Client: The target is the sulfur reduction protein DsrE from Nitrososphaerota.

Target sequence: MSASYAYAKVIGNPLVYHLSSDEPWRATVAISDATTQLKLGHNVTLLLSVEGVQIGVKHSHHYLGLDLLTRNVTNFIADGGKVIICEVCLRIAGFNNSDIIDGAVIGRPEILSNLLTNATVIDY

Starting nanobody: QVQLQESGGGLVQAGGSLRLSCKASGISVSRAQMTWYRQAPGKERELVALIAGGRSTYTVDSVKGRFTISRDNVQNTVYLEMNNLKPEDTAVYYCNALDLSTGDDYWGQGTQVTVSS

Computed backbone of the complex, before any changes:
């Protein structure tokens, strides 16, 4: 029996790439790896928390290419990736919910609980 | 004053379809994270689907491929298209709007969906 077309390209459990830092080397690897797994057919979510929320907002800093990383995250969304951003972390960092990039999701407890059920989490 | 009005619920046989609507006033659905939840008797409220401020959607695995969330910015309305309904989909369905500019969220009154075997 053929697999359903709806899931023909989804490989394995959902992947969650948790990025808690805006340090450019760590952030580059997290986003690059998430993007690669998305292209390989995985269901991939990038979860941004703590300092990592900086990469999920409009007008990211130019320092060490953070604005380029935010552009890569925008492309990740356009390619079918999911981006979820910690709401508490946004507030602590001085951002409003309206500052998030288009297509990103504000993380609430029910959304995070569902996301993490049966997910493989890779933490950066 | 923000109000959300759900409609489109009802009784349907298993395998059937329904389209739920959530009409908003006092808030723009285009600038909100709009979410459908459901709650069956004796169970906790659970996420069904959401549509982010852009075009990104998220749908839980149990309804993926059967339910589709969409938004009409002109009518200021969010839809949940429910196909191939099963008895376990029986619940009150609630619309939630998270205002991205204030962080406040709002709830509709709910609409009952009942799927008979």
């Amino acid at each position: 029996m053929s697999a359903s077309y709806a899931y023909a390209k989804v490989i394995g459990n959902p992947l969650v790439y948790h990025l808690s830092s805006d340090e450019p080397w760590r952030a580059t690897v997290a986003i690059s790896d998430a993007t690669t797994q998305l292209k390989l057919g995985h269901n991939v979510t990038l979860l941004l928390s703590v300092e990592g929320v900086q990469i999920g907002v409009k007008h990211s800093h130019h320092y060490l290419g953070l604005d380029l990383l935010t552009r890569n995250v925008t492309n990740f969304i356009a390619d079918g990736g999911k981006v979820i951003i910690c709401e508490v972390c946004l507030r602590i960092a001085g951002f409003n919910n309206s500052d998030i990039i288009d297509g990103a999701v504000i993380g609430r407890p029910e959304i995070l609980s569902n996301l993490l059920t049966n997910a493989t989490v890779i933490d950066y | 004053q923000v109000q959300l009005q759900e409609s489109g619920g009802g009784l349907v046989q298993a395998g059937g379809s329904l389209r739920l609507s959530c009409k908003a006033s006092g808030i723009s659905v285009s600038r909100a994270q709009m979410t459908w939840y459901r709650q069956a008797p004796g169970k906790e409220r659970e996420l069904v689907a959401l549509i982010a401020g852009g075009r990104s959607t998220y749908t839980v695995d149990s309804v993926k491929g059967r339910f589709t969330i969409s938004r009409d910015n002109v009518q200021n309305t969010v839809y949940l298209e429910m196909n191939n309904l099963k008895p376990e989909d029986t619940a009150v369905y609630y619309c939630n709007a998270l205002d991205l500019s204030t962080g406040d969220d709002y709830w509709g009154q709910g609409t009952q969906v009942t799927v008979s075997s």

Consultant: All structures and binding changes discussed here are computed predictions, with nothing measured in a lab.

Client: Numbering each chain sequentially, the first trial is Gly103Ser in the binder's CDR3, where glycine only grazes target Glu87, Asn97 and Arg108. What happens?

Consultant: The predicted effect is positive, and this becomes the incumbent, the design to build on. The serine hydrogen-bonds to target Asn97, probably securing a loose contact, and binder Gln33 gains packing against target Val105.

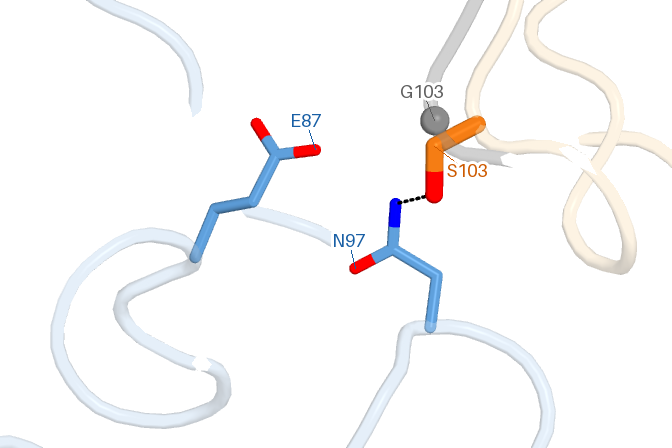
Gly103Ser near target Glu87 and Asn97, with the old residue gray, the new one orange and target residues blue. Only one of the repeated predictions is pictured each time, with dashes for its possible hydrogen bonds; the text goes by what most predictions agree on, which may be fewer bonds.

Client: What about Leu100Phe? This CDR3 leucine rests against target Asn97 and shares a backbone-to-backbone hydrogen bond with target Ser98.

Consultant: It scores below the incumbent. Phenylalanine keeps both contacts and adds packing on target Ser98, but binder Gln33 loses target Val105. The bulkier ring may shift the fit elsewhere.

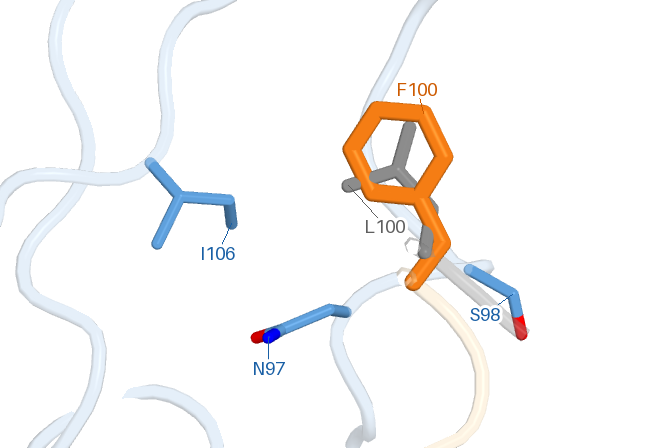
Leu100Phe with target Asn97, Ser98 and Ile106.

Client: Next come Ser56Thr, Ser101Glu and Ser103Gly together. In CDR2, Ser56 lies against target Gly103 and hydrogen-bonds to its backbone. In CDR3, Ser101 brushes target Ser98, and Ser103 bonds to target Asn97.

Consultant: The combination ranks lower. Thr56 keeps the serine's contacts and Glu101 hardly reaches target Ser98, while the restored glycine gives up the bond to target Asn97. Undoing the earlier gain is the likeliest cost, though it is not isolated here.

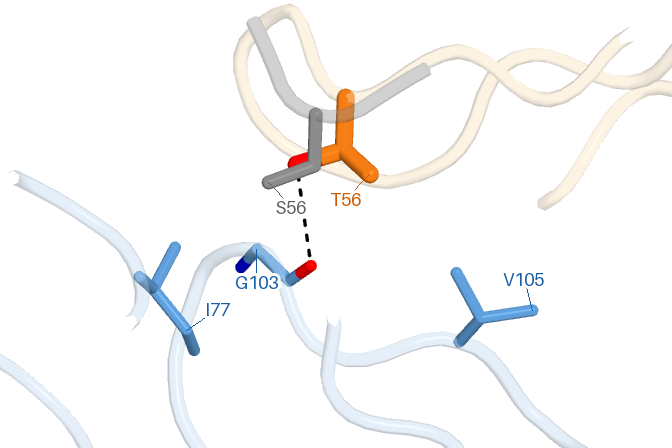
Ser56Thr with target Ile77, Gly103 and Val105.

Client: How do Gln33Met, Gly53Trp and Leu98Tyr fare? Gln33 in CDR1 contacts target Val105 and Ile106, hydrogen-bonding to the latter's backbone. Gly53 in CDR2 skims target Gly103, and Leu98 in CDR3 sits against target Ile106 and Arg108.

Consultant: They come out far behind in the prediction. Met33 touches target Val105, Ile106, Arg108 and Ile111, Trp53 makes a backbone bond with target Gly103, and Tyr98 trades target Ile106 for a hydrogen bond to Glu87. Methionine cannot replace glutamine's bond to the target backbone, which may outweigh these additions, but any of the replacements could contribute.

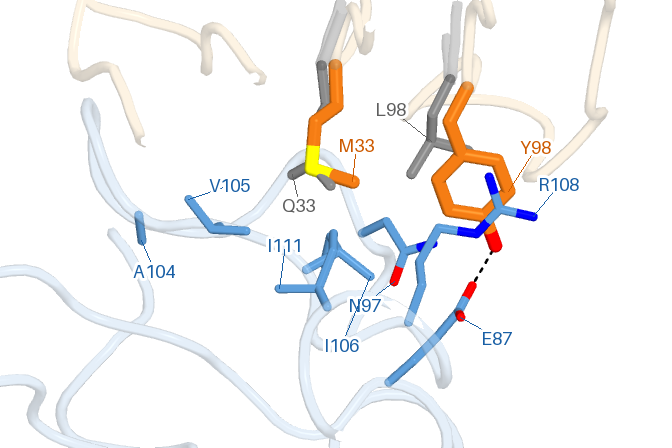
Gln33Met and Leu98Tyr with target Glu87, Val105, Ile106, Arg108 and Ile111.

Client: And Ala52Gly, Gly53Glu and Asp105Phe? Ala52 in CDR2 touches target Val105, Gly53 lies near target Gly103, and Asp105 in CDR3 forms a salt bridge with target Arg108.

Consultant: This variant scores far below the incumbent. It has no reliable predicted placement, so its contacts cannot be read. Losing the salt bridge and alanine's small packing surface are both plausible causes.

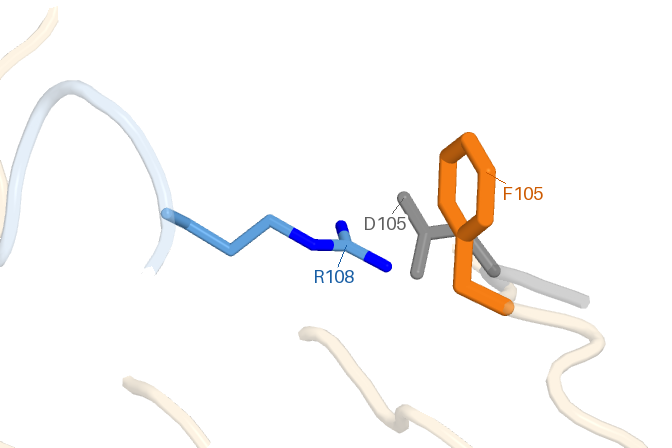
Asp105Phe near target Arg108, overlaid on the incumbent's pose.

Client: What does Ser56Tyr do, replacing the serine bonded to the backbone of target Gly103?

Consultant: Its predicted effect is negative. Tyrosine leans on target Ile77 and Gly103 without that hydrogen bond. Binder Thr57 also loses its backbone bond to target Lys82, although binder Tyr58 now touches that lysine. The position seems to suit a short side chain that holds its hydroxyl close.

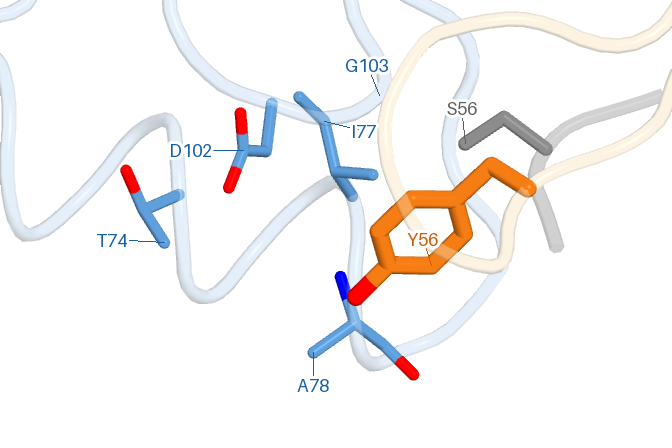
Ser56Tyr with target Ile77, Asp102 and Gly103.

Client: Another trial combines Ala52Asn, Gly53Ser and Leu98Ser. On the target, the alanine meets Val105, the glycine grazes Gly103, and the leucine contacts Ile106 and Arg108.

Consultant: It ranks much lower, and the prediction cannot place it with confidence. Putting polar groups at two hydrophobic contacts may be responsible, but the individual effects cannot be separated.

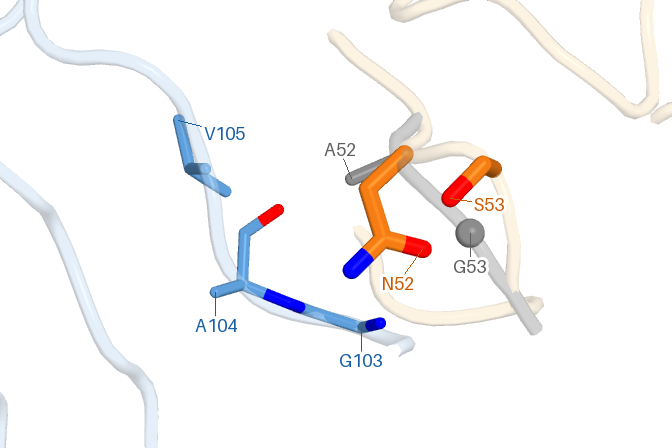
Ala52Asn and Gly53Ser near target Gly103, Ala104 and Val105, overlaid on the incumbent's pose.

Client: Suppose Ser56Tyr is paired with Leu98Gln, changing the serine at target Gly103 and the leucine at target Ile106 and Arg108?

Consultant: The pair falls far behind in the prediction. Tyr56 now lies against target Lys82 and Val105, and binder Thr57 again loses its bond. Gln98 hydrogen-bonds to target Glu87 and Arg108 but leaves Ile106. Since Ser56Tyr alone costs less, these polar bonds appear to be a poor substitute for leucine's hydrophobic packing.

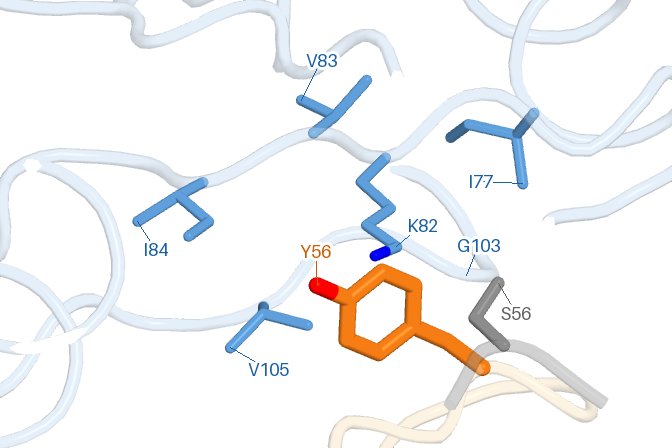
Ser56Tyr with target Lys82, Gly103 and Val105.

Client: What about Asp105Phe alone, replacing the salt-bridge partner of target Arg108?

Consultant: The predicted effect is strongly negative, with no dependable pose. In this incumbent, the charge pair probably helps hold CDR3 against the target.

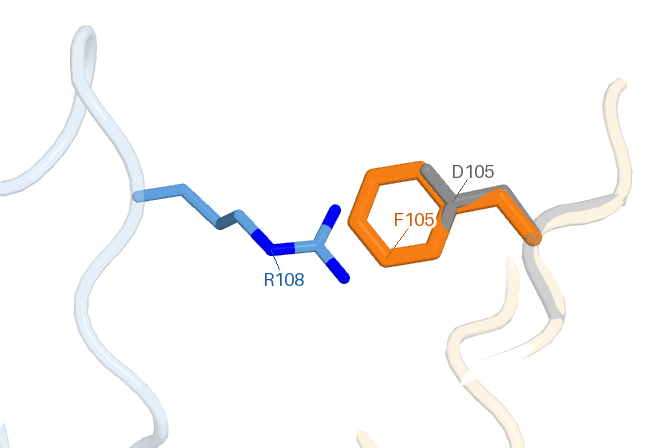
Asp105Phe beside target Arg108, superimposed on the incumbent's pose.

Client: Then there is Gln33Leu with Asp105Lys. The glutamine bonds to the backbone of target Ile106, and the aspartate pairs with target Arg108.

Consultant: That design ranks far lower, and its placement is uncertain. Leucine's side chain cannot hydrogen-bond, and lysine would bring a positive charge near the arginine. Either could account for the drop.

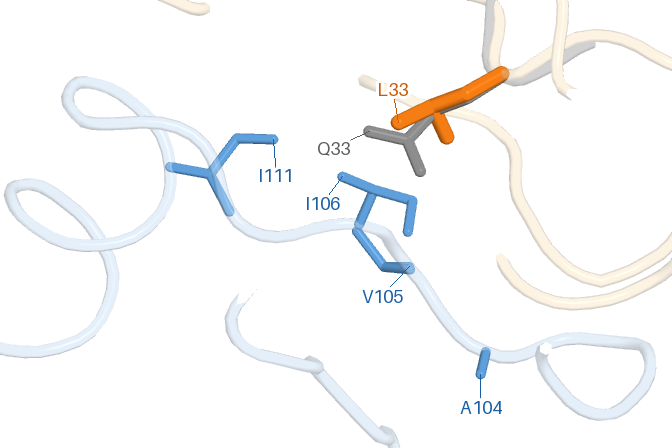
Gln33Leu near target Val105, Ile106 and Ile111, overlaid on the incumbent's pose.

Client: How does Leu50Met do? This CDR2 leucine nestles against target Val105 and Ile111.

Consultant: It scores far below the incumbent. Methionine touches the same residues, so the contacts do not explain the result. Leucine's branched shape may fit better than a flexible, unbranched chain.

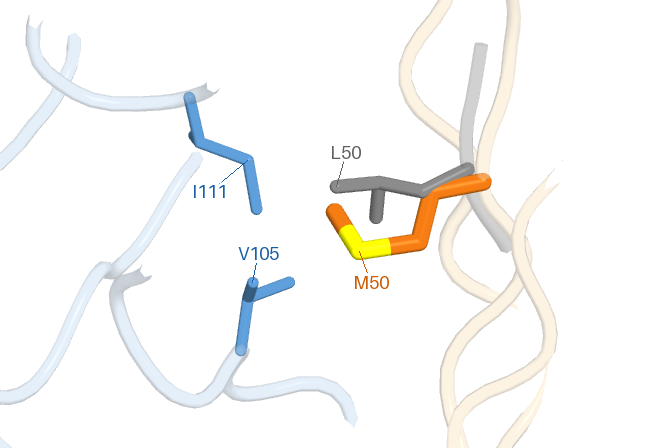
Leu50Met with target Val105 and Ile111.

Client: And Asp99Glu with Ser101Glu in CDR3? Asp99 has no consistent target contact, while Ser101 just brushes target Ser98.

Consultant: This pair comes out ahead in the prediction, and both join the incumbent. Glu101 hydrogen-bonds to target Ser98 and, through its own backbone, to target Asn96. Binder Leu100 adds packing on target Ser98, while Glu99 still has no steady partner. The new bonds probably help, but Glu101 lacks them in its earlier trial, so they may depend on binder Glu99 or Ser103 shaping the loop.

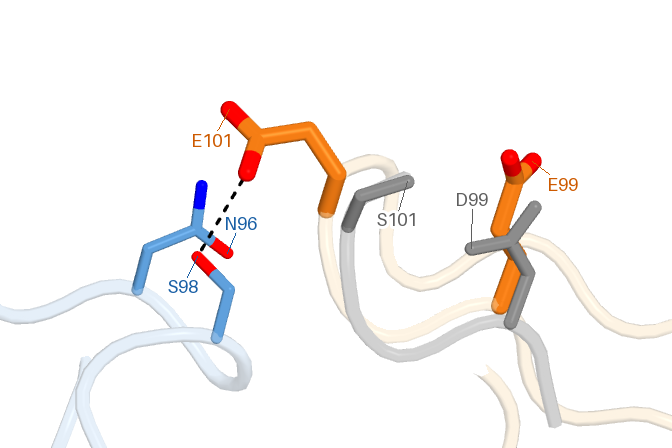
Ser101Glu and Asp99Glu with target Asn96 and Ser98.

Client: What follows from Gln33Leu and Ser103Lys? The old residues hydrogen-bond to the backbone of target Ile106 and to target Asn97, respectively.

Consultant: A large negative predicted effect, with no trustworthy pose. Both bonds are presumably lost. Every variant so far that replaces Gln33 drops steeply, suggesting that its amide matters, although none changes it alone.

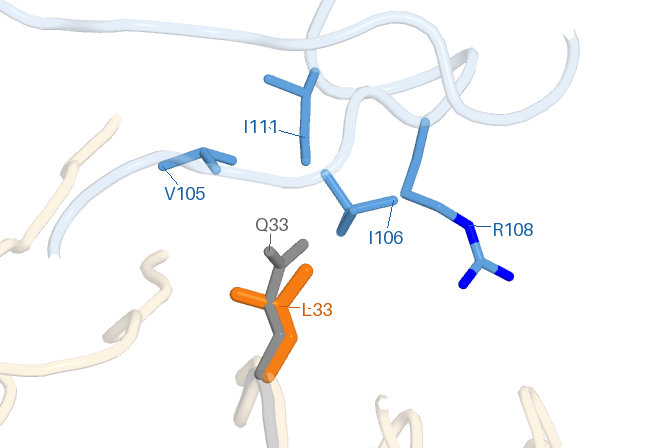
Gln33Leu near target Val105, Ile106, Arg108 and Ile111, superimposed on the incumbent's pose.

Client: What about Ser56Thr by itself, at the serine that touches and bonds to target Gly103?

Consultant: It scores about level with the incumbent, which stays as it is. Threonine preserves both the packing and the hydrogen bond, and its extra methyl group appears to matter little.

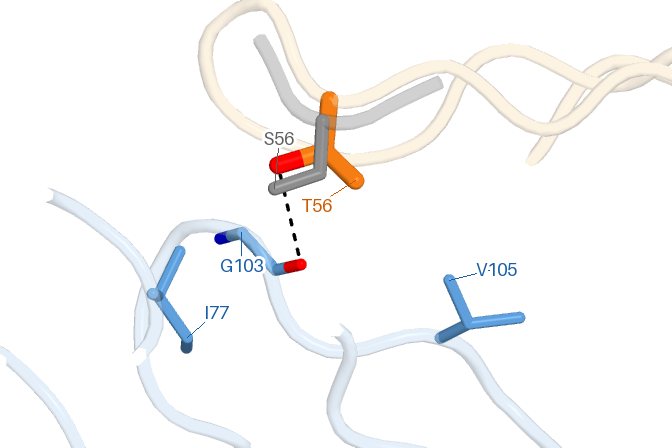
Ser56Thr beside target Ile77, Gly103 and Val105.

Client: Now take Ser56Thr, Tyr58Leu and Asp105Phe together. Ser56 bonds to target Gly103, Tyr58 in CDR2 hydrogen-bonds to target Asn114 and the backbone of target Leu115, and Asp105 pairs with target Arg108.

Consultant: The combination ranks higher and becomes the incumbent. Thr56 keeps its bond, Leu58 settles against target Lys82 and Val105, and Phe105 lies against target Arg108, which binder Leu98 releases. Binder Tyr37 gains a hydrogen bond to target Glu110, and binder Ala52 gains packing on target Val105.

On their own, Ser56Thr is neutral and Asp105Phe is strongly negative in an earlier incumbent. Leu58's packing, or the added CDR3 bonds, may make the salt bridge dispensable and let an aromatic ring partner the arginine instead. No variant isolates the cause.

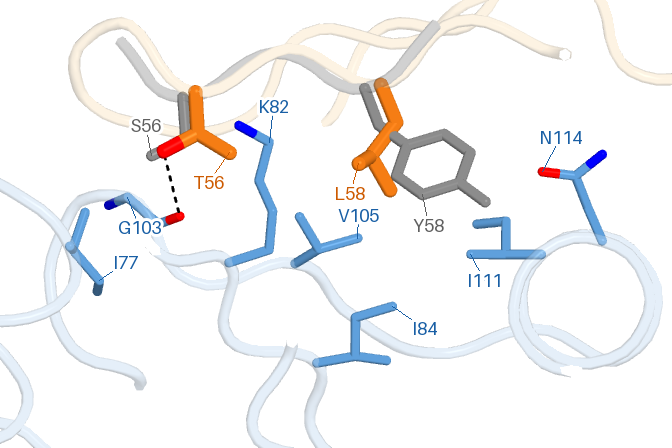
Tyr58Leu and Ser56Thr with target Lys82, Gly103, Val105 and Asn114.

Client: Which design is best overall?

Consultant: That one, carrying Ser56Thr, Tyr58Leu, Asp99Glu, Ser101Glu, Gly103Ser and Asp105Phe. It scores far above the starting nanobody, with a confidently predicted interface.

Final sequence: QVQLQESGGGLVQAGGSLRLSCKASGISVSRAQMTWYRQAPGKERELVALIAGGRTTLTVDSVKGRFTISRDNVQNTVYLEMNNLKPEDTAVYYCNALELETSDFYWGQGTQVTVSS

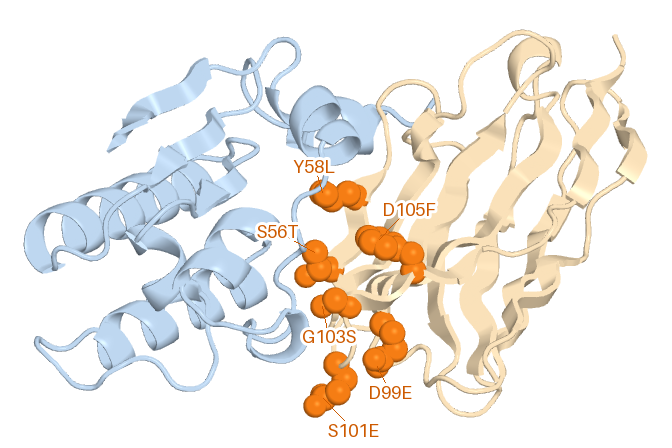
The final complex, with the target pale blue, the binder pale orange and side chains that differ from the start as orange spheres.

Client: So what does this target want from a binder?

Consultant: The predictions favor aliphatic packing over target Val105, Ile106 and Ile111, supplied by binder Leu47, Leu50, Ala52, Leu58 and Leu98. Around that patch, they favor hydrogen bonds to the target backbone from binder Gln33 and a serine or threonine at 56. In CDR3, Leu100, Glu101 and Ser103 engage the target's polar stretch from Asn96 to Ser98, while framework Tyr37 meets target Glu110. Target Arg108 takes aspartate at binder position 105, with phenylalanine favored only in the final combination.

The predictions argue against methionine at binder position 50, tyrosine at 56 and phenylalanine at 100. Less directly, from combined replacements, they disfavor losing Gln33, making Leu98 polar, or placing lysine at 103 or 105. Extra contacts seem a poor trade when they cost a bond to the target backbone or a close hydrophobic fit.